Side-chain changes in a minibinder against a serine/threonine protein kinase

The target was a serine/threonine protein kinase from Ruminiclostridium, possibly just one domain of it.

Target sequence: MGYDYNKIILNIKNGKHSRLGIGSSRIVYDLNDGFVVKIAKDIRGIFQNEAEHKTYLSHKSVLFAEVIDISEDNRFLIMPKAERIKNINTVLRYYRVKSIKSLFYKDKLIISDIHENNLSRNDLYRVSSWGLINNVPLIIDYGLTHNIFKKFYGYNRFFKKYKPIHYF

Starting binder sequence: MSLAALLDAQAALRPALRAVNFALDDNRRRRRSSSSDDDDDDDDDDDDDDDGGGDDGRLRELLDKLQSQNRRLRPLIRAAAIRRSRQ

In silico complex, binder last:
């Protein structure tokens, strides 16, 4: 038994959950309890929620933010709420490294996790993939695997439109 | 156990896991760096099978224990979060 996602949808409809961000594939809402929900806009978000959950189940590095719950159809993923990082130097100073590449060199477990889960290093180098959870910089957006990128965001796919998932 | 206590326990494990992992990596690099001079060390020919003897063995055992504790916390945190969400 997981989260009551129908209740979450109803609360969103009734204005009880603030929208924290809109990406190409997912919308993020504040659950007002220290957690957020990532809601798939279309099939791309479903694949990315699934990939984040799969990585969470297999990862050994401590750099990934927790995945608390996922719905059976992968439309909803629960994660701790993170504060936005405006400057990658926040991450670099915390870990005492000169670059994210250097951080991943020091933490060999993350390299193994990236390889085993087909994650994109370039995606993880972006400041937008990081957030502060209780003042600790963690990777909060790690669902965009190489396979998902090639399938949905490659050159031939850039202007493709995807059927929206209707939640009401 | 409360969700707050479980989250605190998990948060305490993260720096410990990181410290042990970095210590294991430092031992590996110090063994190789006696012959290597670059930070372009991509681990292509890393033959770290037993190096460090007792110290590496103890660090790996500690890493396994910490990771096992973290894995046991995950379903407890999930259950507590779900329970609170349904109240």
């Amino acid at each position: 038994m997981g989260y009551d996602y129908n209740k979450i949808i109803l609360n969103i409809k009734n204005g009880k959950h603030s929208r924290l961000g809109i990406g190409s594939s997912r919308i993020v809402y504040d659950l007002n309890d220290g957690f957020v929900v990532k809601i798939a806009k279309d099939i791309r978000g479903i694949f990315q929620n699934e990939a984040e959950h799969k990585t969470y189940l297999s990862h050994k590095s401590v750099l990934f933010a927790e995945v608390i719950d996922i719905s059976e159809d992968n439309r909803f993923l629960i994660m701790p709420k993170a504060e936005r990082i405006k400057n990658i130097n926040t991450v670099l100073r915390y870990y005492r490294v000169k670059s994210i590449k250097s951080l991943f060199y020091k933490d060999k477990l993350i390299i193994s996790d990236i390889h085993e889960n087909n994650l994109s290093r370039n995606d993880l180098y972006r400041v937008s993939s990081w957030g502060l959870i209780n003042n600790v910089p963690l990777i909060i957006d790690y669902g965009l695997t190489h396979n998902i990128f090639k399938k949905f965001y490659g050159y031939n796919r850039f202007f493709k439109k995807y059927k929206p998932i209707h939640y009401f | 156990m409360s969700l707050a206590a479980l989250l605190d326990a998990q948060a305490a494990l993260r720096p410990a896991l990181r410290a042990v992992n970095f210590a294991l990596d430092d031992n590996r690099r110090r063994r190789r760096s006696s012959s290597s001079d670059d930070d372009d060390d991509d681990d292509d020919d890393d033959d770290d099978d037993d190096d460090g003897g007792g110290d590496d063995g103890r660090l790996r055992e500690l890493l396994d224990k910490l990771q096992s504790q973290n894995r046991r916390l995950r379903p407890l945190i999930r259950a507590a979060a779900i329970r609170r969400s349904r109240q």

All structures and effects on binding described here were predicted by a model, and none was measured in a laboratory.

Step 1 made the substitutions N21K+R28K in the first helix of the starting binder, the initial parent. N21 had hydrogen-bonded to target D107 and rested against target L109, while R28 only grazed target K108. Predicted binding fell far below the parent's. K21 formed a salt bridge with target D107, but K28 found no steady partner and binder F22 lost its hold on target K106 and D107. The new charge pair may not have repaid the lost packing.

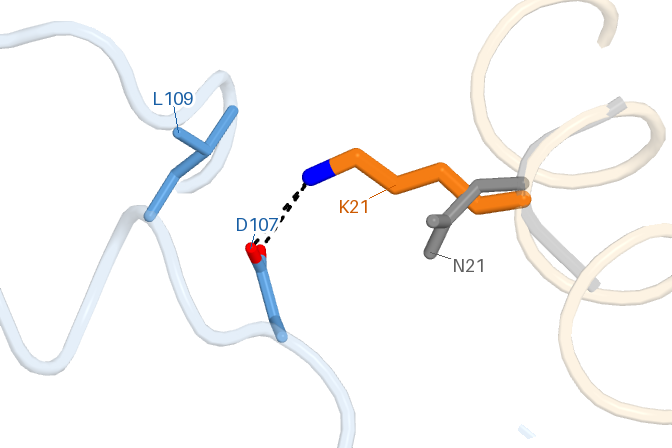
N21K near target D107 and L109, with the old binder laid onto the new pose, the old side chain gray, the new one orange and target residues blue. These views use one predicted model apiece and draw its polar contacts as dashes; some don't hold up in repeat predictions, and the text doesn't count them.

Step 2 tried R14I+F22Y+R74K. R14 had lain against target V62 and L138, F22 against target K106 and D107, and R74 had hydrogen-bonded to target H59 and the Y56 backbone. In simulations of the complex, the variant was predicted to bind far less favorably than the parent. I14 touched target V136 instead, Y22 kept only target K106, and K74 lost the backbone bond. Several losses may have added up, and no single substitution could be blamed.

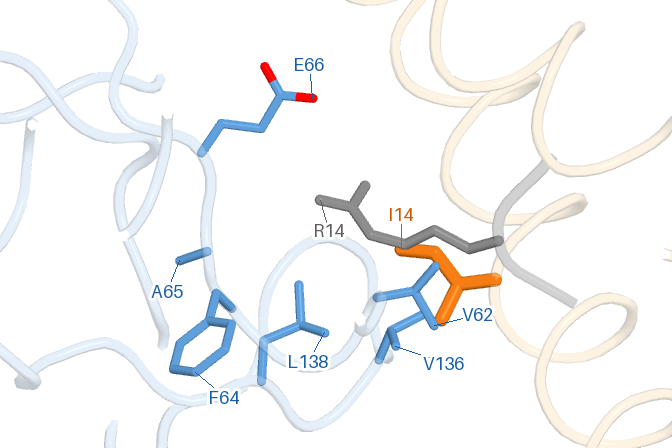
R14I among target V62, E66, V136 and L138.

Step 3 introduced L7M+Q67L. L7 had lacked a steady partner, and Q67, in the second helix, had hydrogen-bonded to the backbone of target K60. The modelled variant looked like a better binder than the parent and replaced it. M7 reached target F35, while L67 just brushed target V62 and L109. The pose shifted, letting binder R14 and R18 bond to the backbones of target V62 and Y94, respectively, as binder N21 lost its contacts. Flexible methionine meeting an aromatic ring plausibly helped, though the shift may also have mattered.

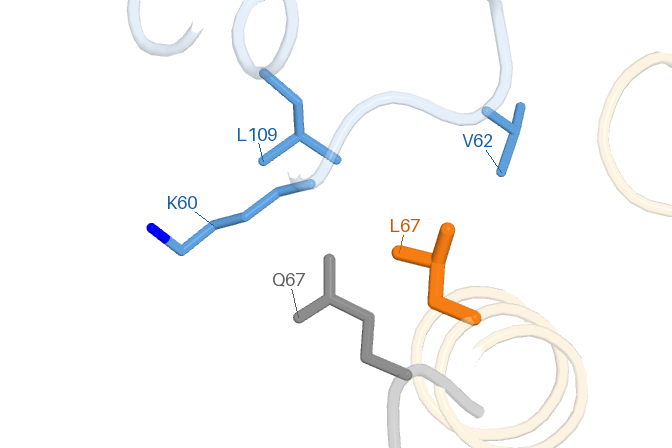
Q67L beside target K60, V62 and L109.

Step 4 added D46N+S85K+R86H to this new parent. D46, in the binder's loop, had no lasting contact, S85 touched target Y3, and R86 touched target M1 and bonded to the G2 backbone. Computed binding dropped steeply against the parent. The new residues reproduced the old contacts, but the pose moved and binder R14, R18 and F22 lost interactions with target V136, Y94 and Y95, respectively. Contacts at the substituted sites did not explain the drop.

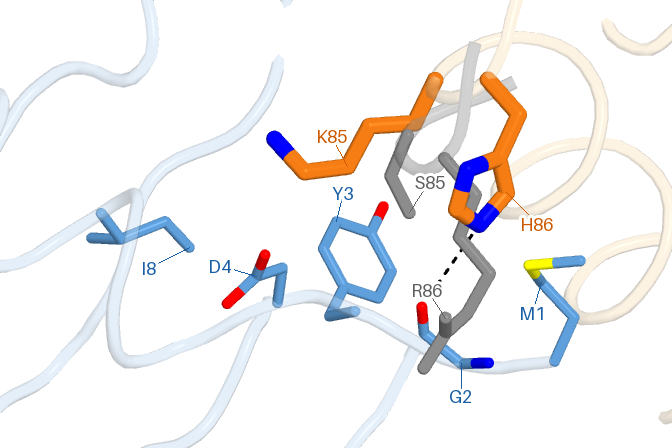
R86H and S85K near target M1, G2 and Y3.

Step 5 tested Q10Y+A19L+I82A. Q10 had hydrogen-bonded to target E66, A19 had no regular partner, and I82 had sat against target G2 and Y3. The variant was predicted to bind far less favorably than the parent. The model could not place it reliably, so its contacts were unknown. Trimming isoleucine may have removed useful packing, or tyrosine may have fitted poorly at position 10.

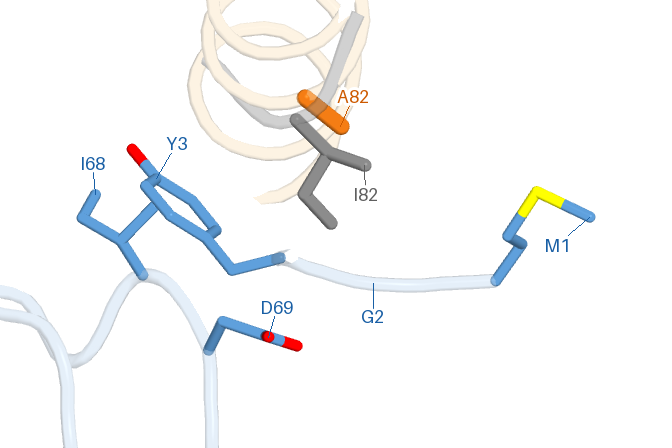
I82A near target M1, G2 and Y3, with the variant laid onto the earlier design's pose.

Step 6 changed the second helix with R74E+R78S. R74 had touched target Y56 and E66 and bonded to target H59, and R78 had leaned on target I68. In the prediction, the variant looked neither better nor worse than the parent, which was retained. E74 hydrogen-bonded to target Y56 and H59, and S78 to the backbone of target I68, while binder Q10 and R14 lost their polar links to target E66. Gains and losses apparently balanced, despite the charge reversal.

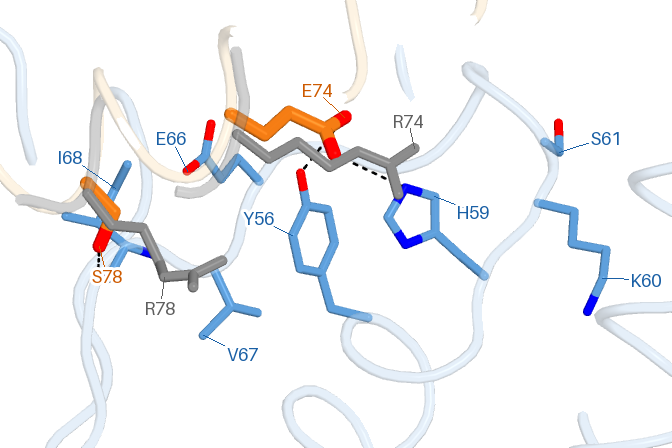
R74E and R78S facing target Y56, H59, E66 and I68.

Step 7 made R18L+D44M. R18 had touched target Y94 and bonded to its backbone, whereas loop residue D44 had no steady contact. Predicted binding rose above the parent's, and both substitutions were carried forward. L18 settled against target V62 and Y95, and binder N21 gained hydrogen bonds to the side chain and backbone of target D107. Since M44 had no stable partner in this structure, leucine's fit to a nonpolar patch was the likelier cause.

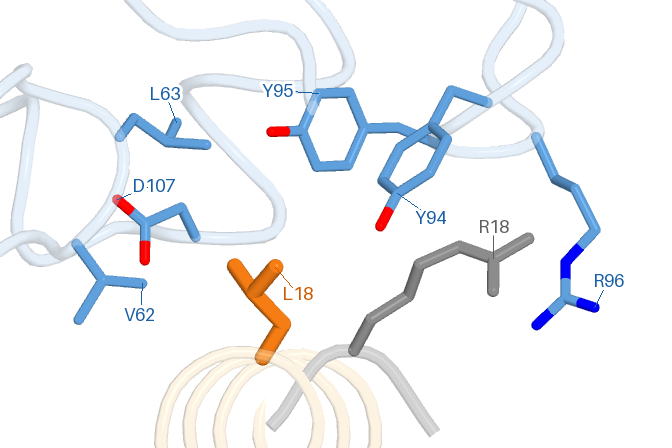
R18L among target V62, Y94, Y95 and D107.

Step 8 tried R74K+A81D. R74 had touched target Y56, bonded to target H59 and paired with target E66, while A81 lay against target F35. From the simulations, the variant was expected to bind much less favorably than the parent. No dependable pose emerged. Pressing a carboxylate against an aromatic ring was probably costly, though lysine may also have failed to maintain arginine's polar network.

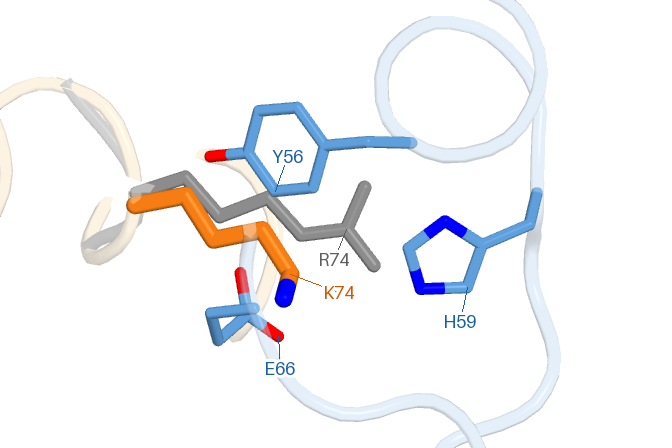
R74K near target Y56, H59 and E66, with the variant laid onto the earlier design's pose.

Step 9 combined Q10Y+N21H. Q10 had hydrogen-bonded to target E66, and N21 to the side chain and backbone of target D107. The modelled variant looked like a far worse binder than the parent. Y10 kept its bond, but H21 lost the backbone bond while touching target L109, and binder D25 lost a salt bridge to target K106. Rings may have suited these sites less well than amides, though their separate effects were unresolved.

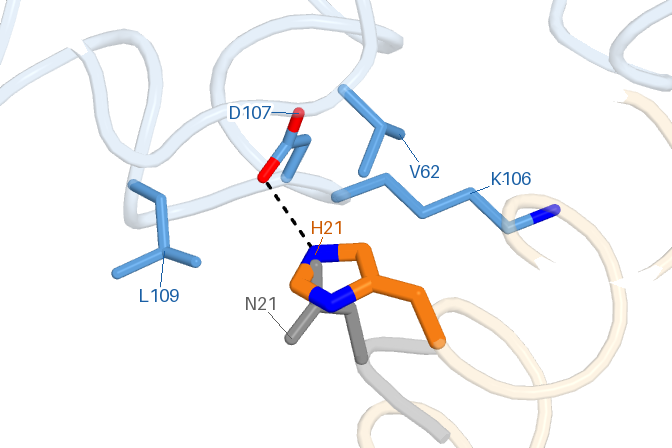
N21H beside target K106, D107 and L109.

Step 10 introduced L17V+D50E+S68G. L17 had touched target V62, while D50 and S68 had no persistent contacts. Computed binding went up, and the variant became the parent. V17 still met target V62, and E50 and G68 remained unengaged. Binder M7 now reached target P80, and binder R14 gained a bond to the backbone of target F64 and a salt bridge with target E66, although the second helix lost some contacts. The smaller valine may have let the first helix seat better.

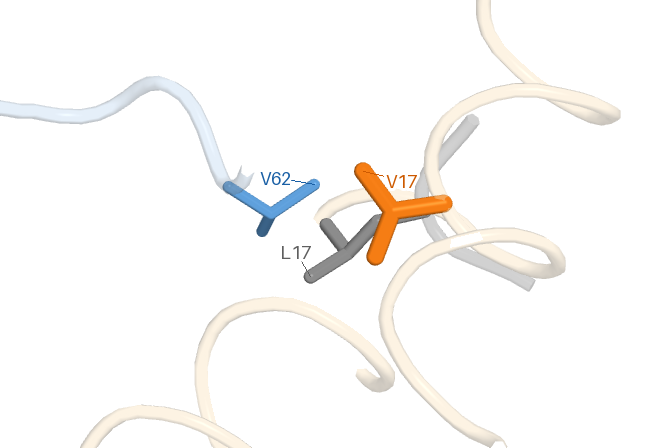
L17V next to target V62.

Step 11 tested M7L+R78K. M7 had nestled against target F35 and P80, with its backbone bonded to target N134, and R78 had touched target I68. The variant was predicted to bind less favorably than the parent. L7 held none of methionine's contacts, whereas K78 kept target I68 and added a salt bridge with target D69. This pointed to the loss of methionine, in agreement with step 3.

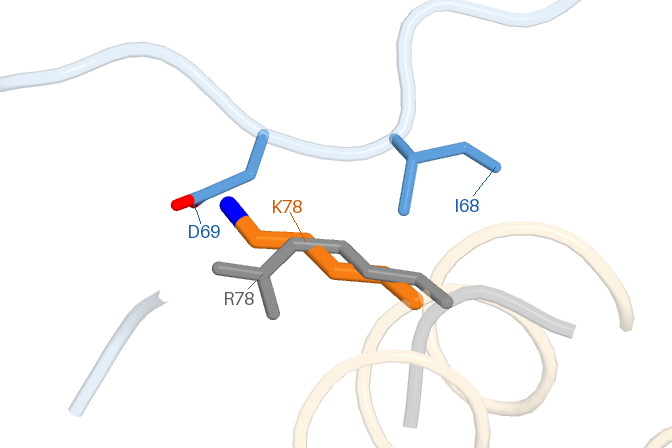
R78K beside target I68 and D69.

Step 12 made R28K+D41E+A81Q. R28 had lain against the like-charged target K108, D41 had no steady partner, and A81 had touched target F35. By prediction, the variant looked like a much worse binder than the parent. K28 stayed near target K108 and E41 remained free. Q81 bonded to target Y3 and D33 and touched target F35 and I68, but binder M7, D25 and R74 each lost an earlier interaction. A larger residue at 81 may have disturbed the wider fit despite its added contacts.

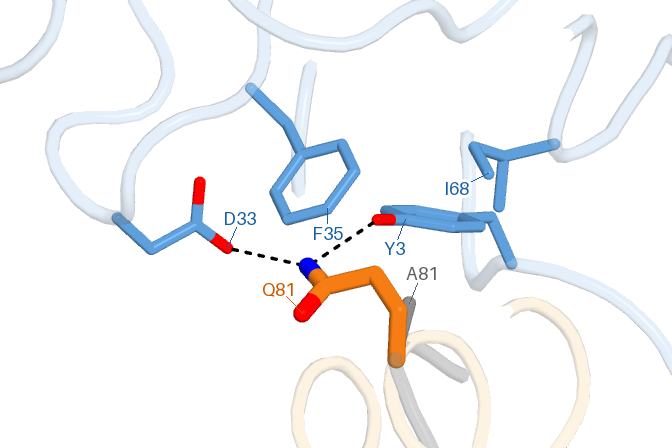
A81Q among target Y3, D33, F35 and I68.

Step 13 tried D25F+R72A. D25 had formed a salt bridge with target K106, and R72 had no regular contact. Predicted binding was level with the parent's, so neither substitution was kept. F25 lay against target Y105 and K106, and A72 stayed unengaged. Aromatic packing seemingly made up for the lost charge pair.

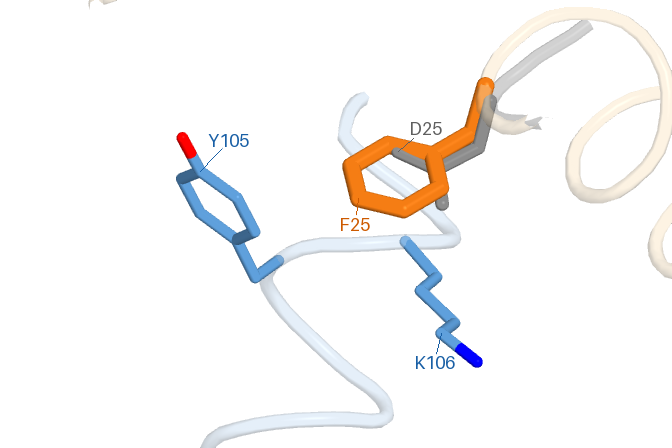
D25F beside target Y105 and K106.

Step 14 combined D8F+A81E. D8 had skimmed target N134, and A81 had rested on target F35. In simulations, the variant was predicted to bind far less favorably than the parent. F8 found no lasting partner. E81 bonded to target Y3 and touched target F35 and I68, but brought its negative charge close to target D33. Repulsion may have contributed, although the result with neutral glutamine suggested that size also mattered.

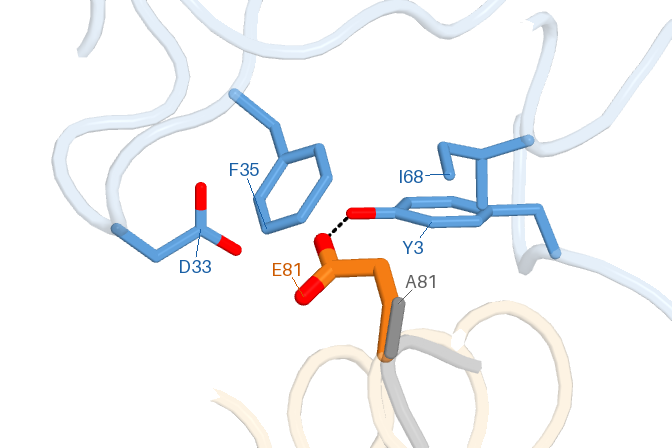
A81E among target Y3, D33, F35 and I68.

Step 15 tested Q10Y+L67Q+I82A. Q10 had bonded to target E66, L67 had touched target L109, and I82 had met target G2 and Y3. The variant looked like a far worse binder than the parent in the model. Its placement was too uncertain to assign contacts. Step 5 had shared both Q10Y+I82A and this uncertainty, whereas Q10Y kept a pose in step 9, hinting that isoleucine helped anchor the second helix.

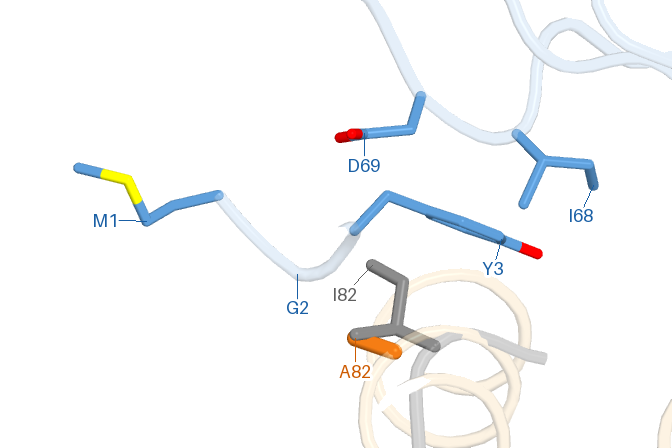
I82A near target M1, G2 and Y3.

Step 16 introduced D8H+R28W+R78K. D8 had grazed target N134, R28 had touched target K108, and R78 had touched target I68. Computed binding was flat, and the parent stayed. H8 and K78 kept the old contacts, while W28 had no steady partner and binder D25 paired with target K108. These positions appeared tolerant, which strengthened the case against M7L in step 11.

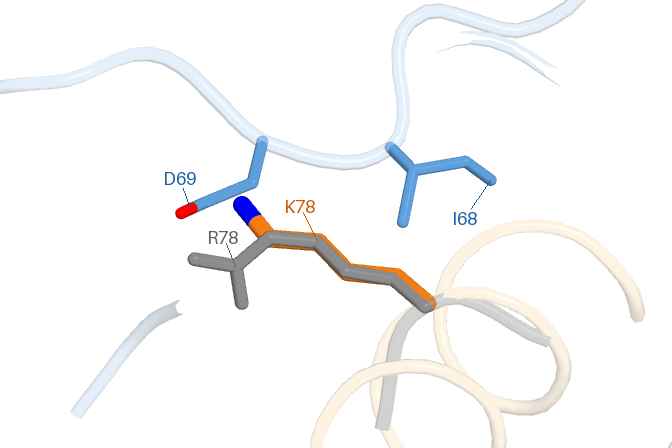
R78K near target I68 and D69.

Step 17 made R14T+G53T. R14 had bonded to the backbones of target V62 and F64, touched target L138 and paired with target E66, while loop residue G53 had no stable contact. The variant was expected to bind about as favorably as the parent and was not adopted. T14 sat against target V62, Y95 and V136, binder P15 reached target Y94, and T53 remained free. New packing apparently offset the lost polar network, so losing arginine alone was an unlikely explanation for step 2.

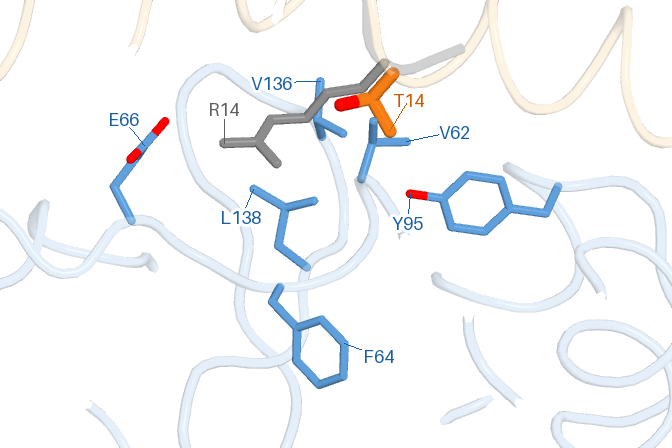
R14T among target V62, F64, E66, Y95, V136 and L138.

Step 18 tried N21Q+D25F+R84Q. N21 had hydrogen-bonded to target D107, D25 had paired with target K106, and R84 had touched target D33 and bonded to its backbone. The modelled variant looked like neither a better nor a worse binder than the parent, which stayed in place. Q21 and Q84 preserved the hydrogen bonds, and F25 again met target Y105 and K106. Unlike lysine or histidine, glutamine retained an amide at 21, which may explain why it was tolerated.

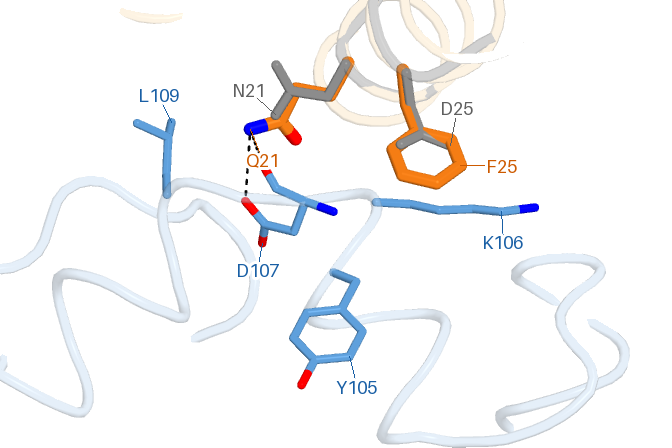
N21Q and D25F beside target Y105, K106, D107 and L109.

The best design overall came from step 10 and carried L7M+L17V+R18L+D44M+D50E+Q67L+S68G. It was predicted to bind far better than the starting binder, with a confidently modelled interface.

Final binder sequence: MSLAALMDAQAALRPAVLAVNFALDDNRRRRRSSSSDDDDDDDMDDDDDEDGGGDDGRLRELLDKLLGQNRRLRPLIRAAAIRRSRQ

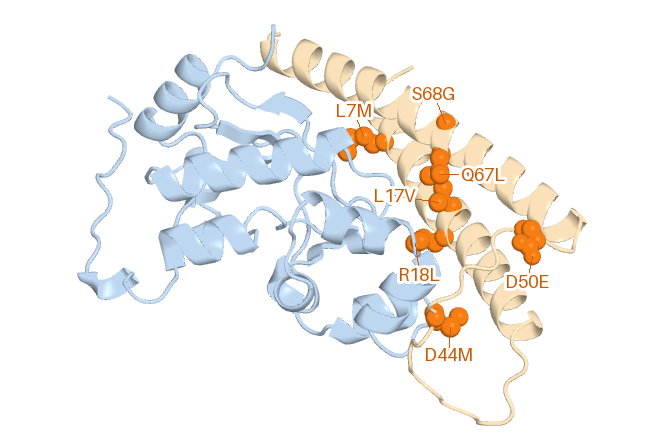
The whole final complex, with the target pale blue, the binder pale orange and side chains that differ from the start as orange spheres.

Along the binder's first helix, the predictions favored nonpolar side chains fitted to their sites: methionine at 7 against target F35 and P80, valine at 17 against target V62, and leucine at 18 against target L63 and Y95. Binder F22 extended this surface to target V97, L103 and K106. They also favored amides facing the target's acids, with glutamine at 10 for E66 and asparagine or glutamine at 21 for D107. On the second helix, they favored leucine at 67 near target L109, a small alanine at 81 against target F35, and isoleucine at 82 against target G2 and Y3.

Binder positions 14, 25, 74 and 78 accepted some quite different side chains when other contacts replaced those lost. The predictions argued against larger or acidic residues at 81, alanine at 82, tyrosine at 10, lysine or histidine at 21, and leucine at 7. R28K, R74K and S85K+R86H also appeared only in variants with much poorer predicted binding. Because substitutions always came in groups, each preference remained an inference, but overall the predictions favored preserving the fit of both helices over adding an isolated hydrogen bond or salt bridge.